Varying a minibinder against a plant phosphotransfer protein

An exposed histidine is the most distinctive residue of this site on histidine-containing phosphotransfer protein 1, which relays phosphoryl groups in flowering plants. The surrounding surface is mostly helical and mixes polar, acidic and hydrophobic side chains.

The target sequence is: MDLVQKQKSLQDYTKSLFLEGILDSQFLQLQQLQDESNPDFVSQVVTLFFQDSDRILNDLSLSLDQQVVDFKKVDPHVHQLKGSSSSIGAQRVKNACVVFRSFCEQQNVEACHRCLQQVKQEYYLVKNRLETLFKLEQQIVASGGMIPAVELGF

The 72-residue minibinder starts as: SLQKLLKLAEGIKEDIIEFYKEGQADPFLIRLFELLVEKIKASGNKEGIAIANKWIQEVEDEEKKYLERLLQ

The two are predicted to dock like this:
């Protein structure tokens, strides 16, 4: 696949992530902050998000596995994940966290277990998609090309 | 642009302070704020740097209050 075809594939792939609601306009704002002086800005921020989210999801699993669930420990974790997913534009993760917090407020343990599984599903989806996005970008840069601007024209 | 950097950094700063007031430290937001401040300072814009330094102080002041509450 030549450089122009790789660049088109990247644009199409990125556009699909927005169309499917996996990413929202906050991610575009991060992309607009990336420049020649900091060409890794988006990947740096997303890497911080992955590290933080992996830790939070592990802590949530442990907290919900307790015989008596302490929602004062659970809700702050969900709140943190909602905040970080919103900050990078991971819309489906953020929305799943909103629902999760409502069930924490109700202290509904069974619903919280289902919400954790949904949050994990949405997180690993966006993680896989963003890792693929960065691999496509790395291939273009390795070929001496530039990463094209994302256009969301409908 | 510097205005977009400042707008995002201000929002992240406000979120950090909100978390501290709720009794939490959010490591992701803190690291993101530090990265944004680095980019603002790299711009060389004196007004932007002064704003960023003011926001750093606001975060540090709230962190101090948070740590004092944690030690009680």
């Amino acid at each position: 696949m030549d450089l122009v075809q790789k660049q088109k594939s990247l644009q199409d792939y990125t556009k699909s992530l927005f169309l499917e609601g996996i990413l929202d306009s906050q991610f575009l704002q991060l992309q607009q902050l990336q420049d020649e002086s900091n060409p890794d800005f988006v990947s740096q921020v997303v890497t911080l998000f992955f590290q933080d989210s992996d830790r939070i999801l592990n802590d949530l699993s442990l907290s919900l596995d307790q015989q008596v669930v302490d929602f004062k420990k659970v809700d702050p974790h969900v709140h943190q994940l909602k905040g970080s997913s919103s900050s990078i534009g991971a819309q489906r993760v953020k929305n799943a966290c909103v629902v999760f917090r409502s069930f924490c407020e109700q202290q509904n343990v069974e619903a919280c277990h289902r919400c954790l599984q949904q949050v994990k599903q949405e997180y690993y989806l966006v993680k896989n998609r963003l890792e693929t996005l960065f691999k496509l970008e790395q291939q273009i840069v390795a070929s001496g090309g530039m990463i094209p601007a994302v256009e969301l024209g409908f | 642009s510097l205005q977009k950097l400042l707008k995002l950094a201000e929002g992240i700063k406000e979120d950090i302070i909100e978390f501290y007031k709720e009794g939490q430290a959010d490591p992701f937001l803190i690291r993101l704020f530090e990265l944004l401040v680095e980019k603002i300072k790299a711009s060389g814009n004196k007004e932007g740097i002064a704003i960023a330094n003011k926001w750093i102080q606001e975060v540090e002041d709230e962190e101090k209050k948070y740590l004092e509450r944690l030690l009680q």

All structures and changes in binding here are computed, and none is measured. Each variant makes one mutation in the binder and is compared with the working design, the best sequence up to that point.

How does Leu32Phe affect the thermodynamic favourability of binding? It is predicted to go up. In the binder's second helix, leucine rests against the target's Val45, while phenylalanine also reaches Leu30 and Ser87. The binder's Phe28 gains contact with target Val45 and Ile88 too. The larger ring probably fills hydrophobic space that leucine leaves open, and it joins the working design.

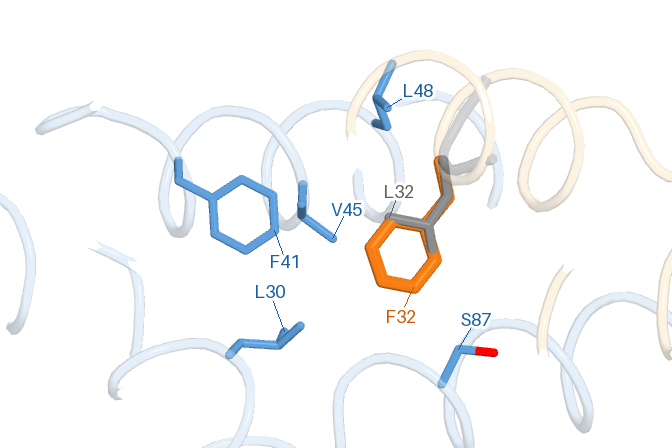
Leu32Phe, with the old side chain gray, the new one orange, and target Leu30, Phe41, Val45, Leu48 and Ser87 blue. The close-ups each come from a single predicted structure, whose polar contacts are dashed; some don't hold up in repeat predictions, and the text doesn't count them.

What is the best estimate of whether Arg31Phe strengthens, weakens or preserves binding? It weakens it greatly, by this prediction. Arginine, in the second helix, lies against target Leu48, which phenylalanine only grazes. That small change does not explain so large a penalty, though a rigid ring may fit poorly here. Arg31 stays.

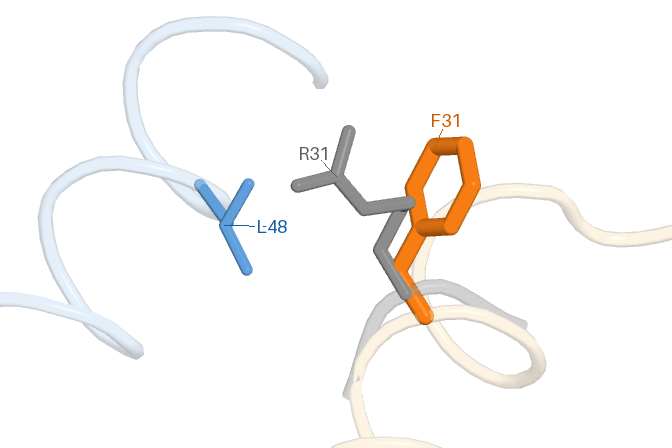
Arg31Phe beside the target's Leu48.

Put plainly, does Leu71Ala help or harm binding? It helps, in the model. Neither residue makes lasting contact with the target from this position in the third helix, so the interface offers no explanation. Ala71 is carried forward.

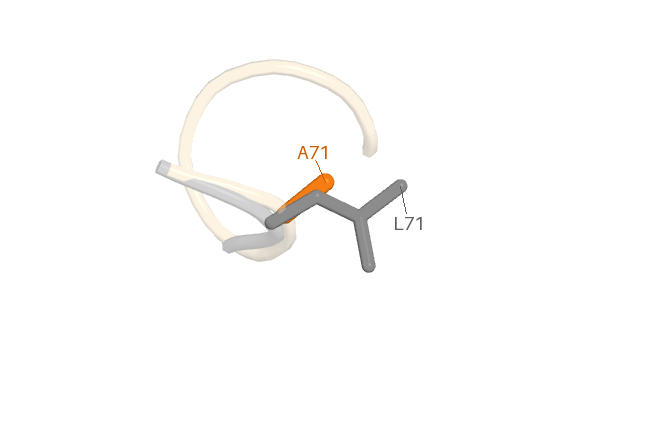
Leu71Ala, with no target residue near enough to draw.

Is binding enhanced by Phe32Leu? No, it is predicted to diminish. Leucine keeps target Val45 but gives up Leu30 and Ser87. This reversal supports the idea that the ring's reach matters, now with Ala71 present, and Phe32 stays.

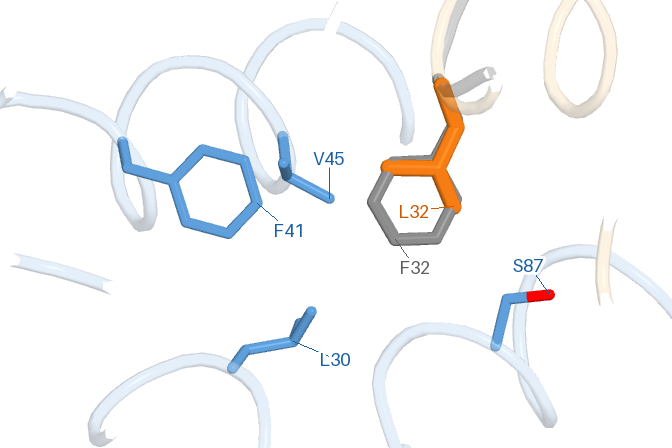
Phe32Leu among target Leu30, Phe41, Val45 and Ser87.

What happens to the favourability of binding with Leu35Tyr? It goes down, as computed. In the working design this second-helix leucine meets target Gln44 and Leu48. Tyrosine contacts Phe41, Gln44 and Val45 and hydrogen-bonds to Gln44, but binder Phe28 loses target Ser87, and binder Lys39 loses its hold on target Leu33. The extra bulk may unsettle neighbouring contacts, and Leu35 is retained.

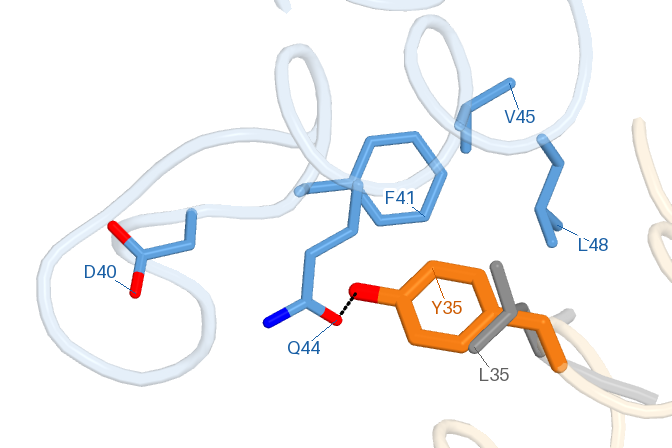
Leu35Tyr with target Phe41, Gln44, Val45 and Leu48.

Is Asp26His expected to strengthen, weaken or preserve binding? It strengthens it, by this estimate. Aspartate puts a negative charge in the binder's loop close to the target's negative Asp52. Histidine instead nestles against Gln80 and Ser84, hydrogen-bonding to the Gln80 backbone and to Ser84. Elsewhere, binder Phe19 gains target Gly83, while Phe28 loses target Ser87 and Lys39 loses its salt bridge to target Asp35. Relief of repulsion and a better polar fit probably outweigh those losses. His26 enters the working design.

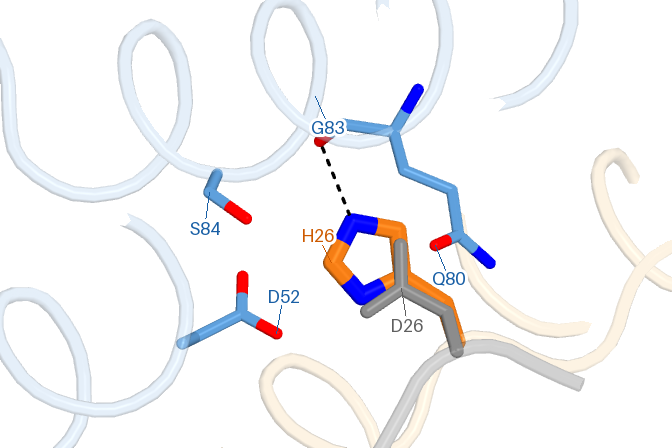
Asp26His near target Asp52, Gln80, Gly83 and Ser84.

Does Leu35Ile help or harm binding? Neither, really, according to the prediction. Leucine now only skims target Phe41, Gln44, Val45 and Leu48, whereas isoleucine sits more firmly against Phe41 and Gln44. Rearranging the same hydrophobic bulk seems to add little, so Leu35 remains.

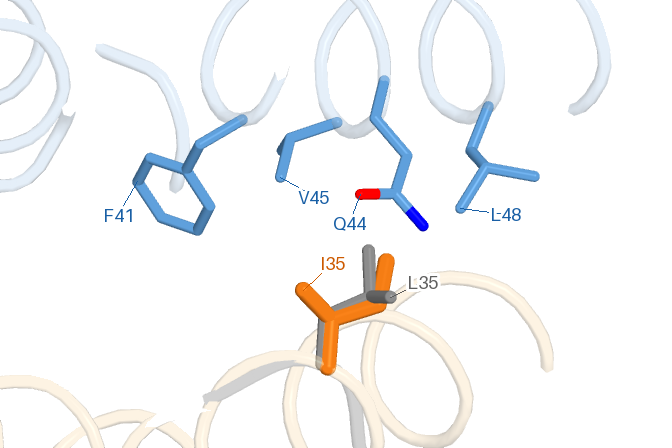
Leu35Ile facing target Phe41, Gln44, Val45 and Leu48.

Does the Ser1Met variant enhance binding? No, predicted binding is essentially unaltered. Serine, at the binder's amino terminus, brushes target Leu33, and methionine extends over Leu33 and Asp35. Contacts from a chain end may be too mobile to be worth much. Ser1 is kept.

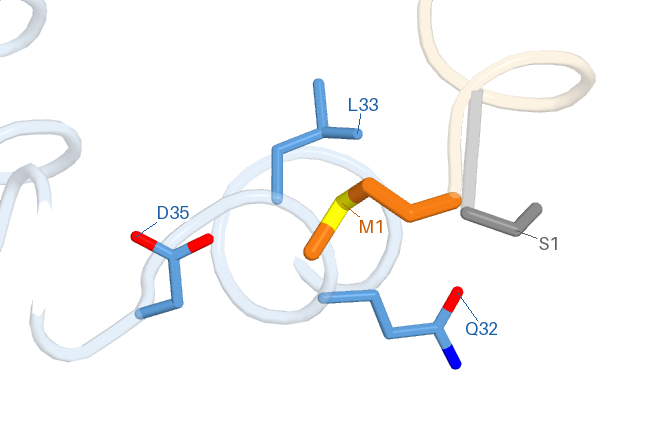
Ser1Met beside target Gln32, Leu33 and Asp35.

How is the favourability of binding affected by Gln24Ser? It is about the same in the model. This loop glutamine leans on target Pro76 and hydrogen-bonds to its backbone and to His79. The shorter serine gives all that up for a faint touch on Gln80. Such bonds may earn little because water can replace them. The working design keeps Gln24.

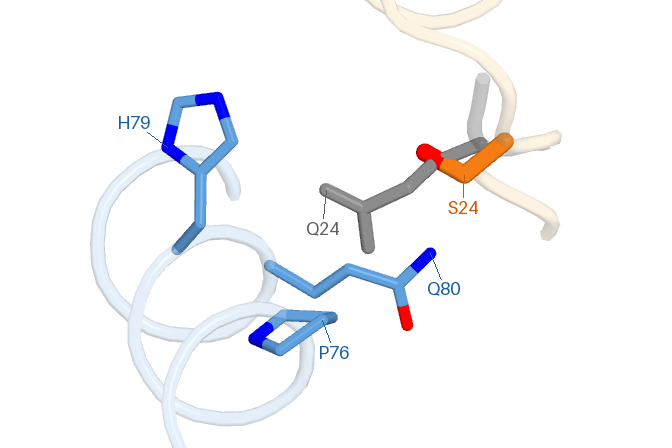
Gln24Ser with target Pro76, His79 and Gln80.

Would Arg31Ile strengthen, weaken or preserve binding? It preserves it, by the computed estimate. Isoleucine hardly reaches target Leu48, where arginine makes steady contact. Since phenylalanine loosens the same contact, its penalty probably comes from the ring and not from losing arginine. The mutation is not adopted.

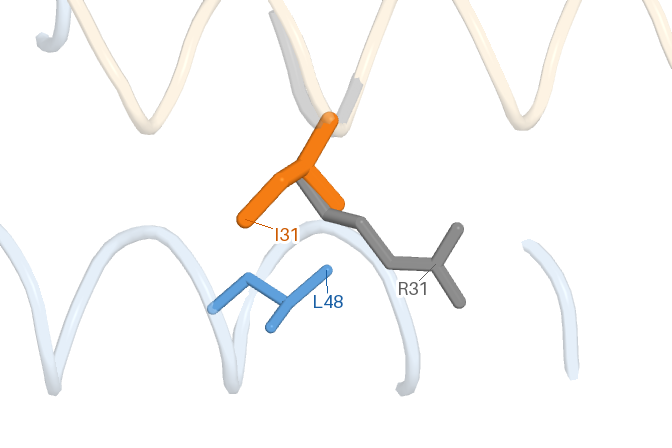
Arg31Ile next to the target's Leu48.

In plain terms, is Lys4Thr a help or a harm to binding? Neither is predicted. In the first helix, lysine lightly touches target Gln32 and Leu33, while threonine settles against Leu33. This small gain at the edge of the interface appears unimportant, and Lys4 stays.

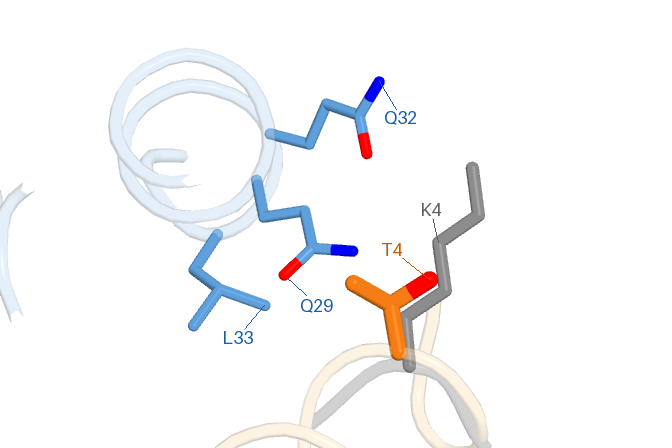
Lys4Thr near target Gln29, Gln32 and Leu33.

Is binding enhanced by Leu8Gly? No, it is essentially unaltered in the calculation. Glycine removes this first-helix leucine's contact with target Leu33. Binder Lys39 also stops leaning on Leu33 but regains its salt bridge to target Asp35. The changes may offset each other, or may all be minor. Leu8 remains.

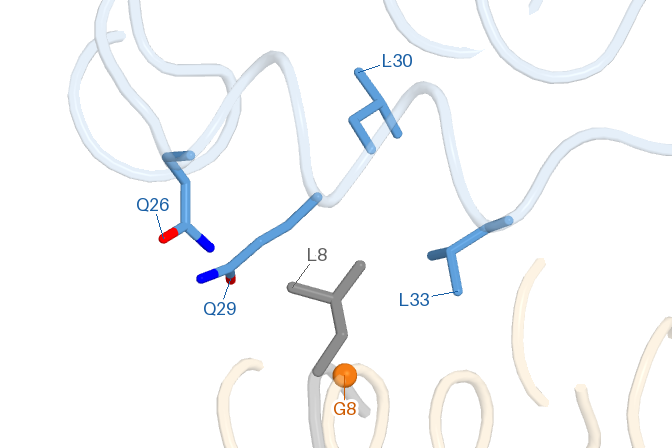
Leu8Gly with target Gln26, Gln29, Leu30 and Leu33.

What does Gln24Val do to the favourability of binding? It is predicted to be largely unaffected. Valine's side chain cannot make glutamine's hydrogen bonds to target Pro76 and His79, and rests against Gln80 instead. As with serine, those bonds look dispensable, but nothing is gained and Gln24 stays.

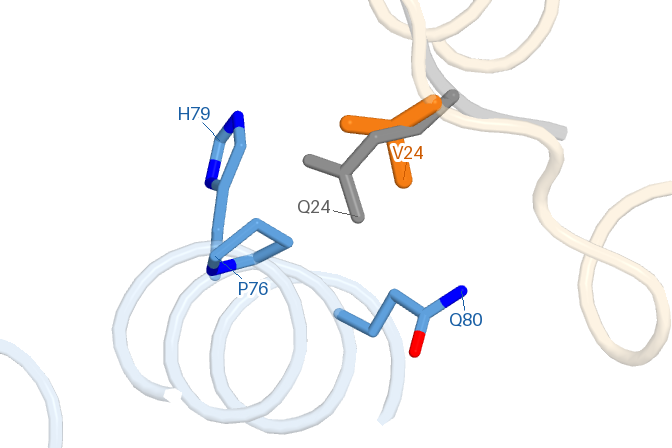
Gln24Val beside target Pro76, His79 and Gln80.

On the best estimate, does Leu29Gln strengthen, weaken or preserve binding? It weakens it, as modelled. Both side chains, in the second helix, only graze target Gly83 and Ser87. However, binder Phe19 loses Gly83, and binder His26 loses its hydrogen bond to target Ser84. The effect is probably indirect, with the hydrophobic leucine helping to position its neighbours. Leu29 is retained.

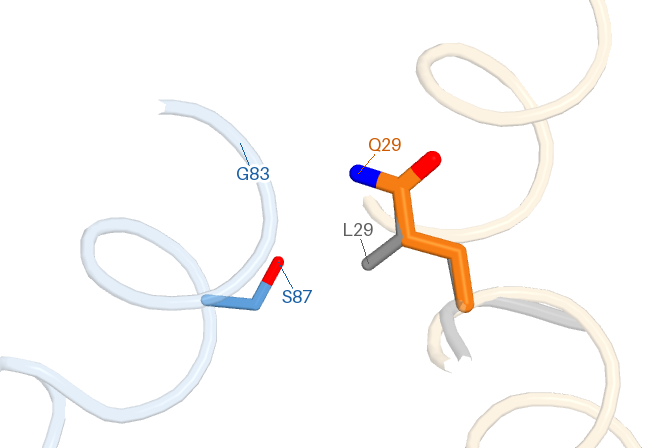
Leu29Gln near the target's Gly83 and Ser87.

Does Phe28Asn help binding or harm it? The prediction is that it harms. From the second helix, phenylalanine sits among target Val45, Leu48, Phe49, Asp52, Ser84 and Ile88. Asparagine keeps Leu48 and Asp52 and hydrogen-bonds to Ser84, while the backbone of binder Ala25 loses its bond to target Gln80. Neither the new hydrogen bond nor a restored salt bridge from Lys39 to target Asp35 seems to repay leaving a largely hydrophobic pocket underfilled. Phe28 stays.

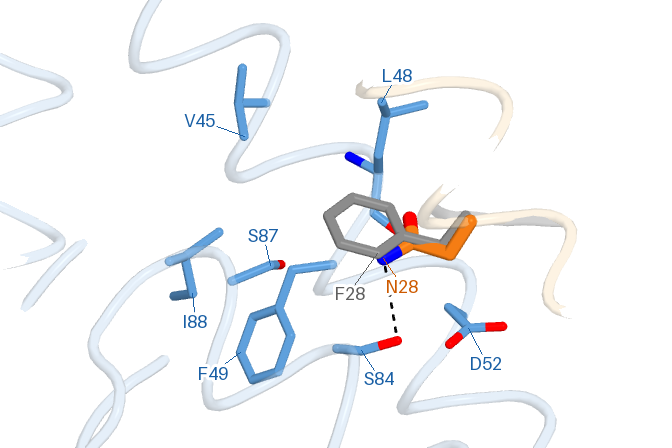
Phe28Asn among target Val45, Leu48, Phe49, Asp52, Ser84 and Ile88.

Does His26Asn enhance binding? No, computed binding is essentially unaltered. Asparagine keeps the hydrogen bond to the target's Gln80 backbone but drops histidine's other contacts, and binder Gln24 loses its bond to target Pro76. This suggests that histidine's advantage over aspartate lies mainly in removing the negative charge, bonding to that backbone, or both. His26 is kept.

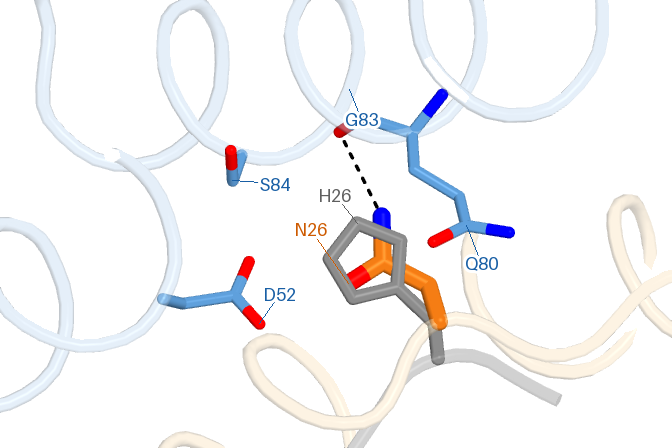
His26Asn with target Asp52, Gln80, Gly83 and Ser84.

How does the favourability of binding respond to Arg31Ser? It is effectively unaffected in the model. Serine retains only a trace of arginine's contact with target Leu48, and binder Lys39 recovers its salt bridge to target Asp35. Like isoleucine, serine suggests that this position needs neither length nor positive charge. Arg31 remains.

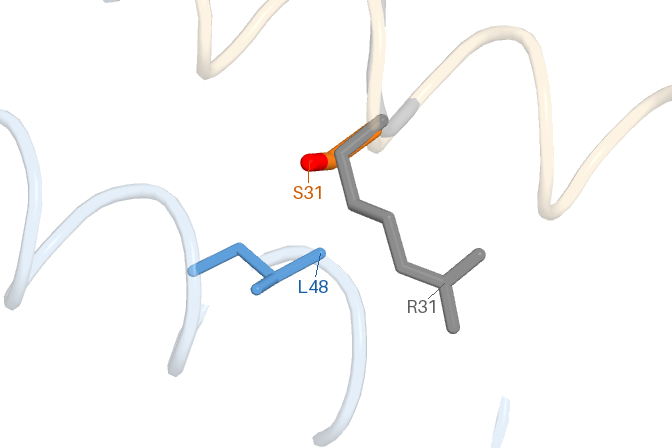
Arg31Ser alongside the target's Leu48.

Is Phe28Arg likely to strengthen, weaken or preserve binding? It weakens it severely, by this prediction. Of the target residues around the ring, arginine keeps only Asp52, and binder His26 sits less snugly against target Ser84. Despite the opposite charges, no salt bridge to Asp52 appears. A charged group is costly to bury, which probably keeps it out of the hydrophobic pocket. The working design keeps Phe28.

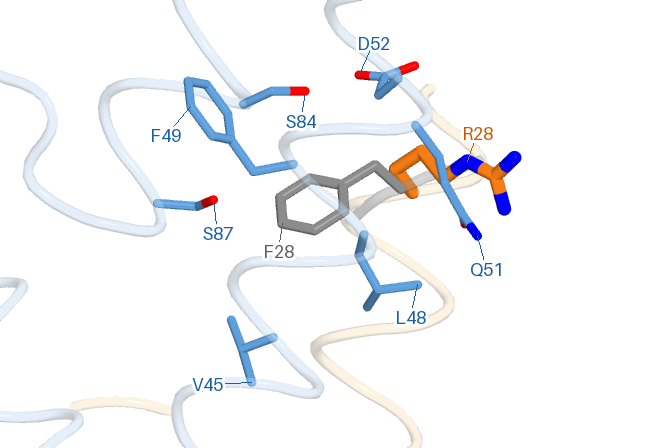
Phe28Arg with target Val45, Leu48, Phe49, Asp52 and Ser84.

Plainly, does Gln24Glu help or harm binding? Neither, really, as computed. Glutamate still contacts target Pro76, and it lies against and hydrogen-bonds to His79, but it lacks glutamine's amide donor for the Pro76 backbone. The position appears to tolerate even a negative charge, and Gln24 stays.

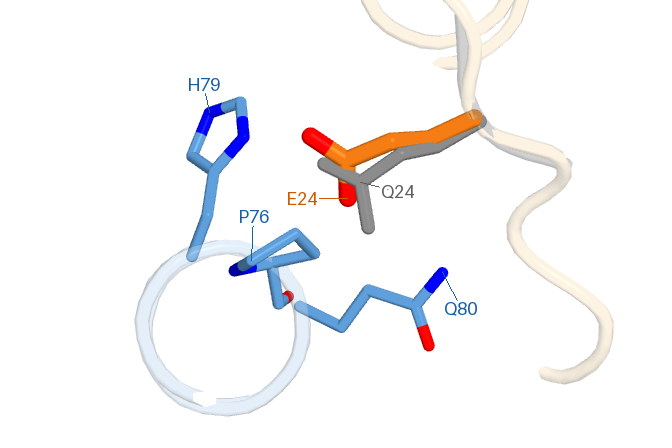
Gln24Glu near target Pro76, His79 and Gln80.

The best design overall carries Asp26His, Leu32Phe and Leu71Ala. It is predicted to bind far better than the start, and its interface is modelled with confidence.

Its sequence is: SLQKLLKLAEGIKEDIIEFYKEGQAHPFLIRFFELLVEKIKASGNKEGIAIANKWIQEVEDEEKKYLERLAQ

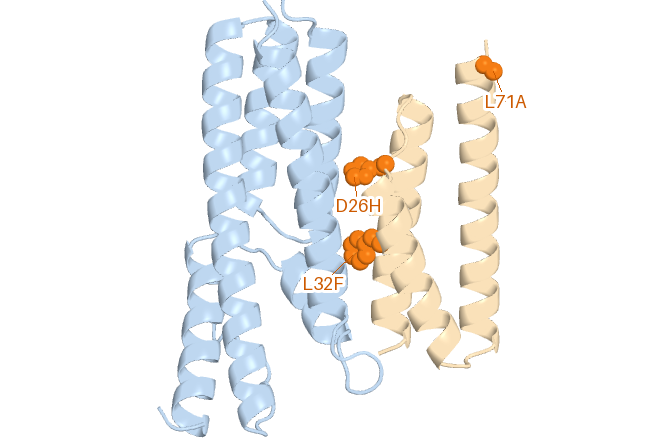
The final complex, with the target pale blue, the binder pale orange, and the side chains that differ from the start as orange spheres.

The predictions favour a binder whose second helix offers this target aromatic side chains: Phe28 in the pocket lined by target Val45, Leu48, Phe49 and Ile88, and Phe32 across target Leu30, Val45 and Ser87. At binder position 26 they favour an uncharged hydrogen-bonding residue, histidine or asparagine, that reaches the target's Gln80 backbone. They also prefer leucine to glutamine at 29 and, for no reason visible at the interface, alanine to leucine at 71. Binder Phe19, Glu22, Ala25, Leu36 and Lys39 contribute contacts, though no variant tests them.

Binder positions 1, 4, 8 and 24 accept the substitutions tried, as do 31 and 35 when the newcomer is not aromatic. The choices to avoid, by these predictions, are a polar or charged residue at 28, a smaller side chain at 32, an acid at 26 beside target Asp52, and bulky rings at 31 or 35.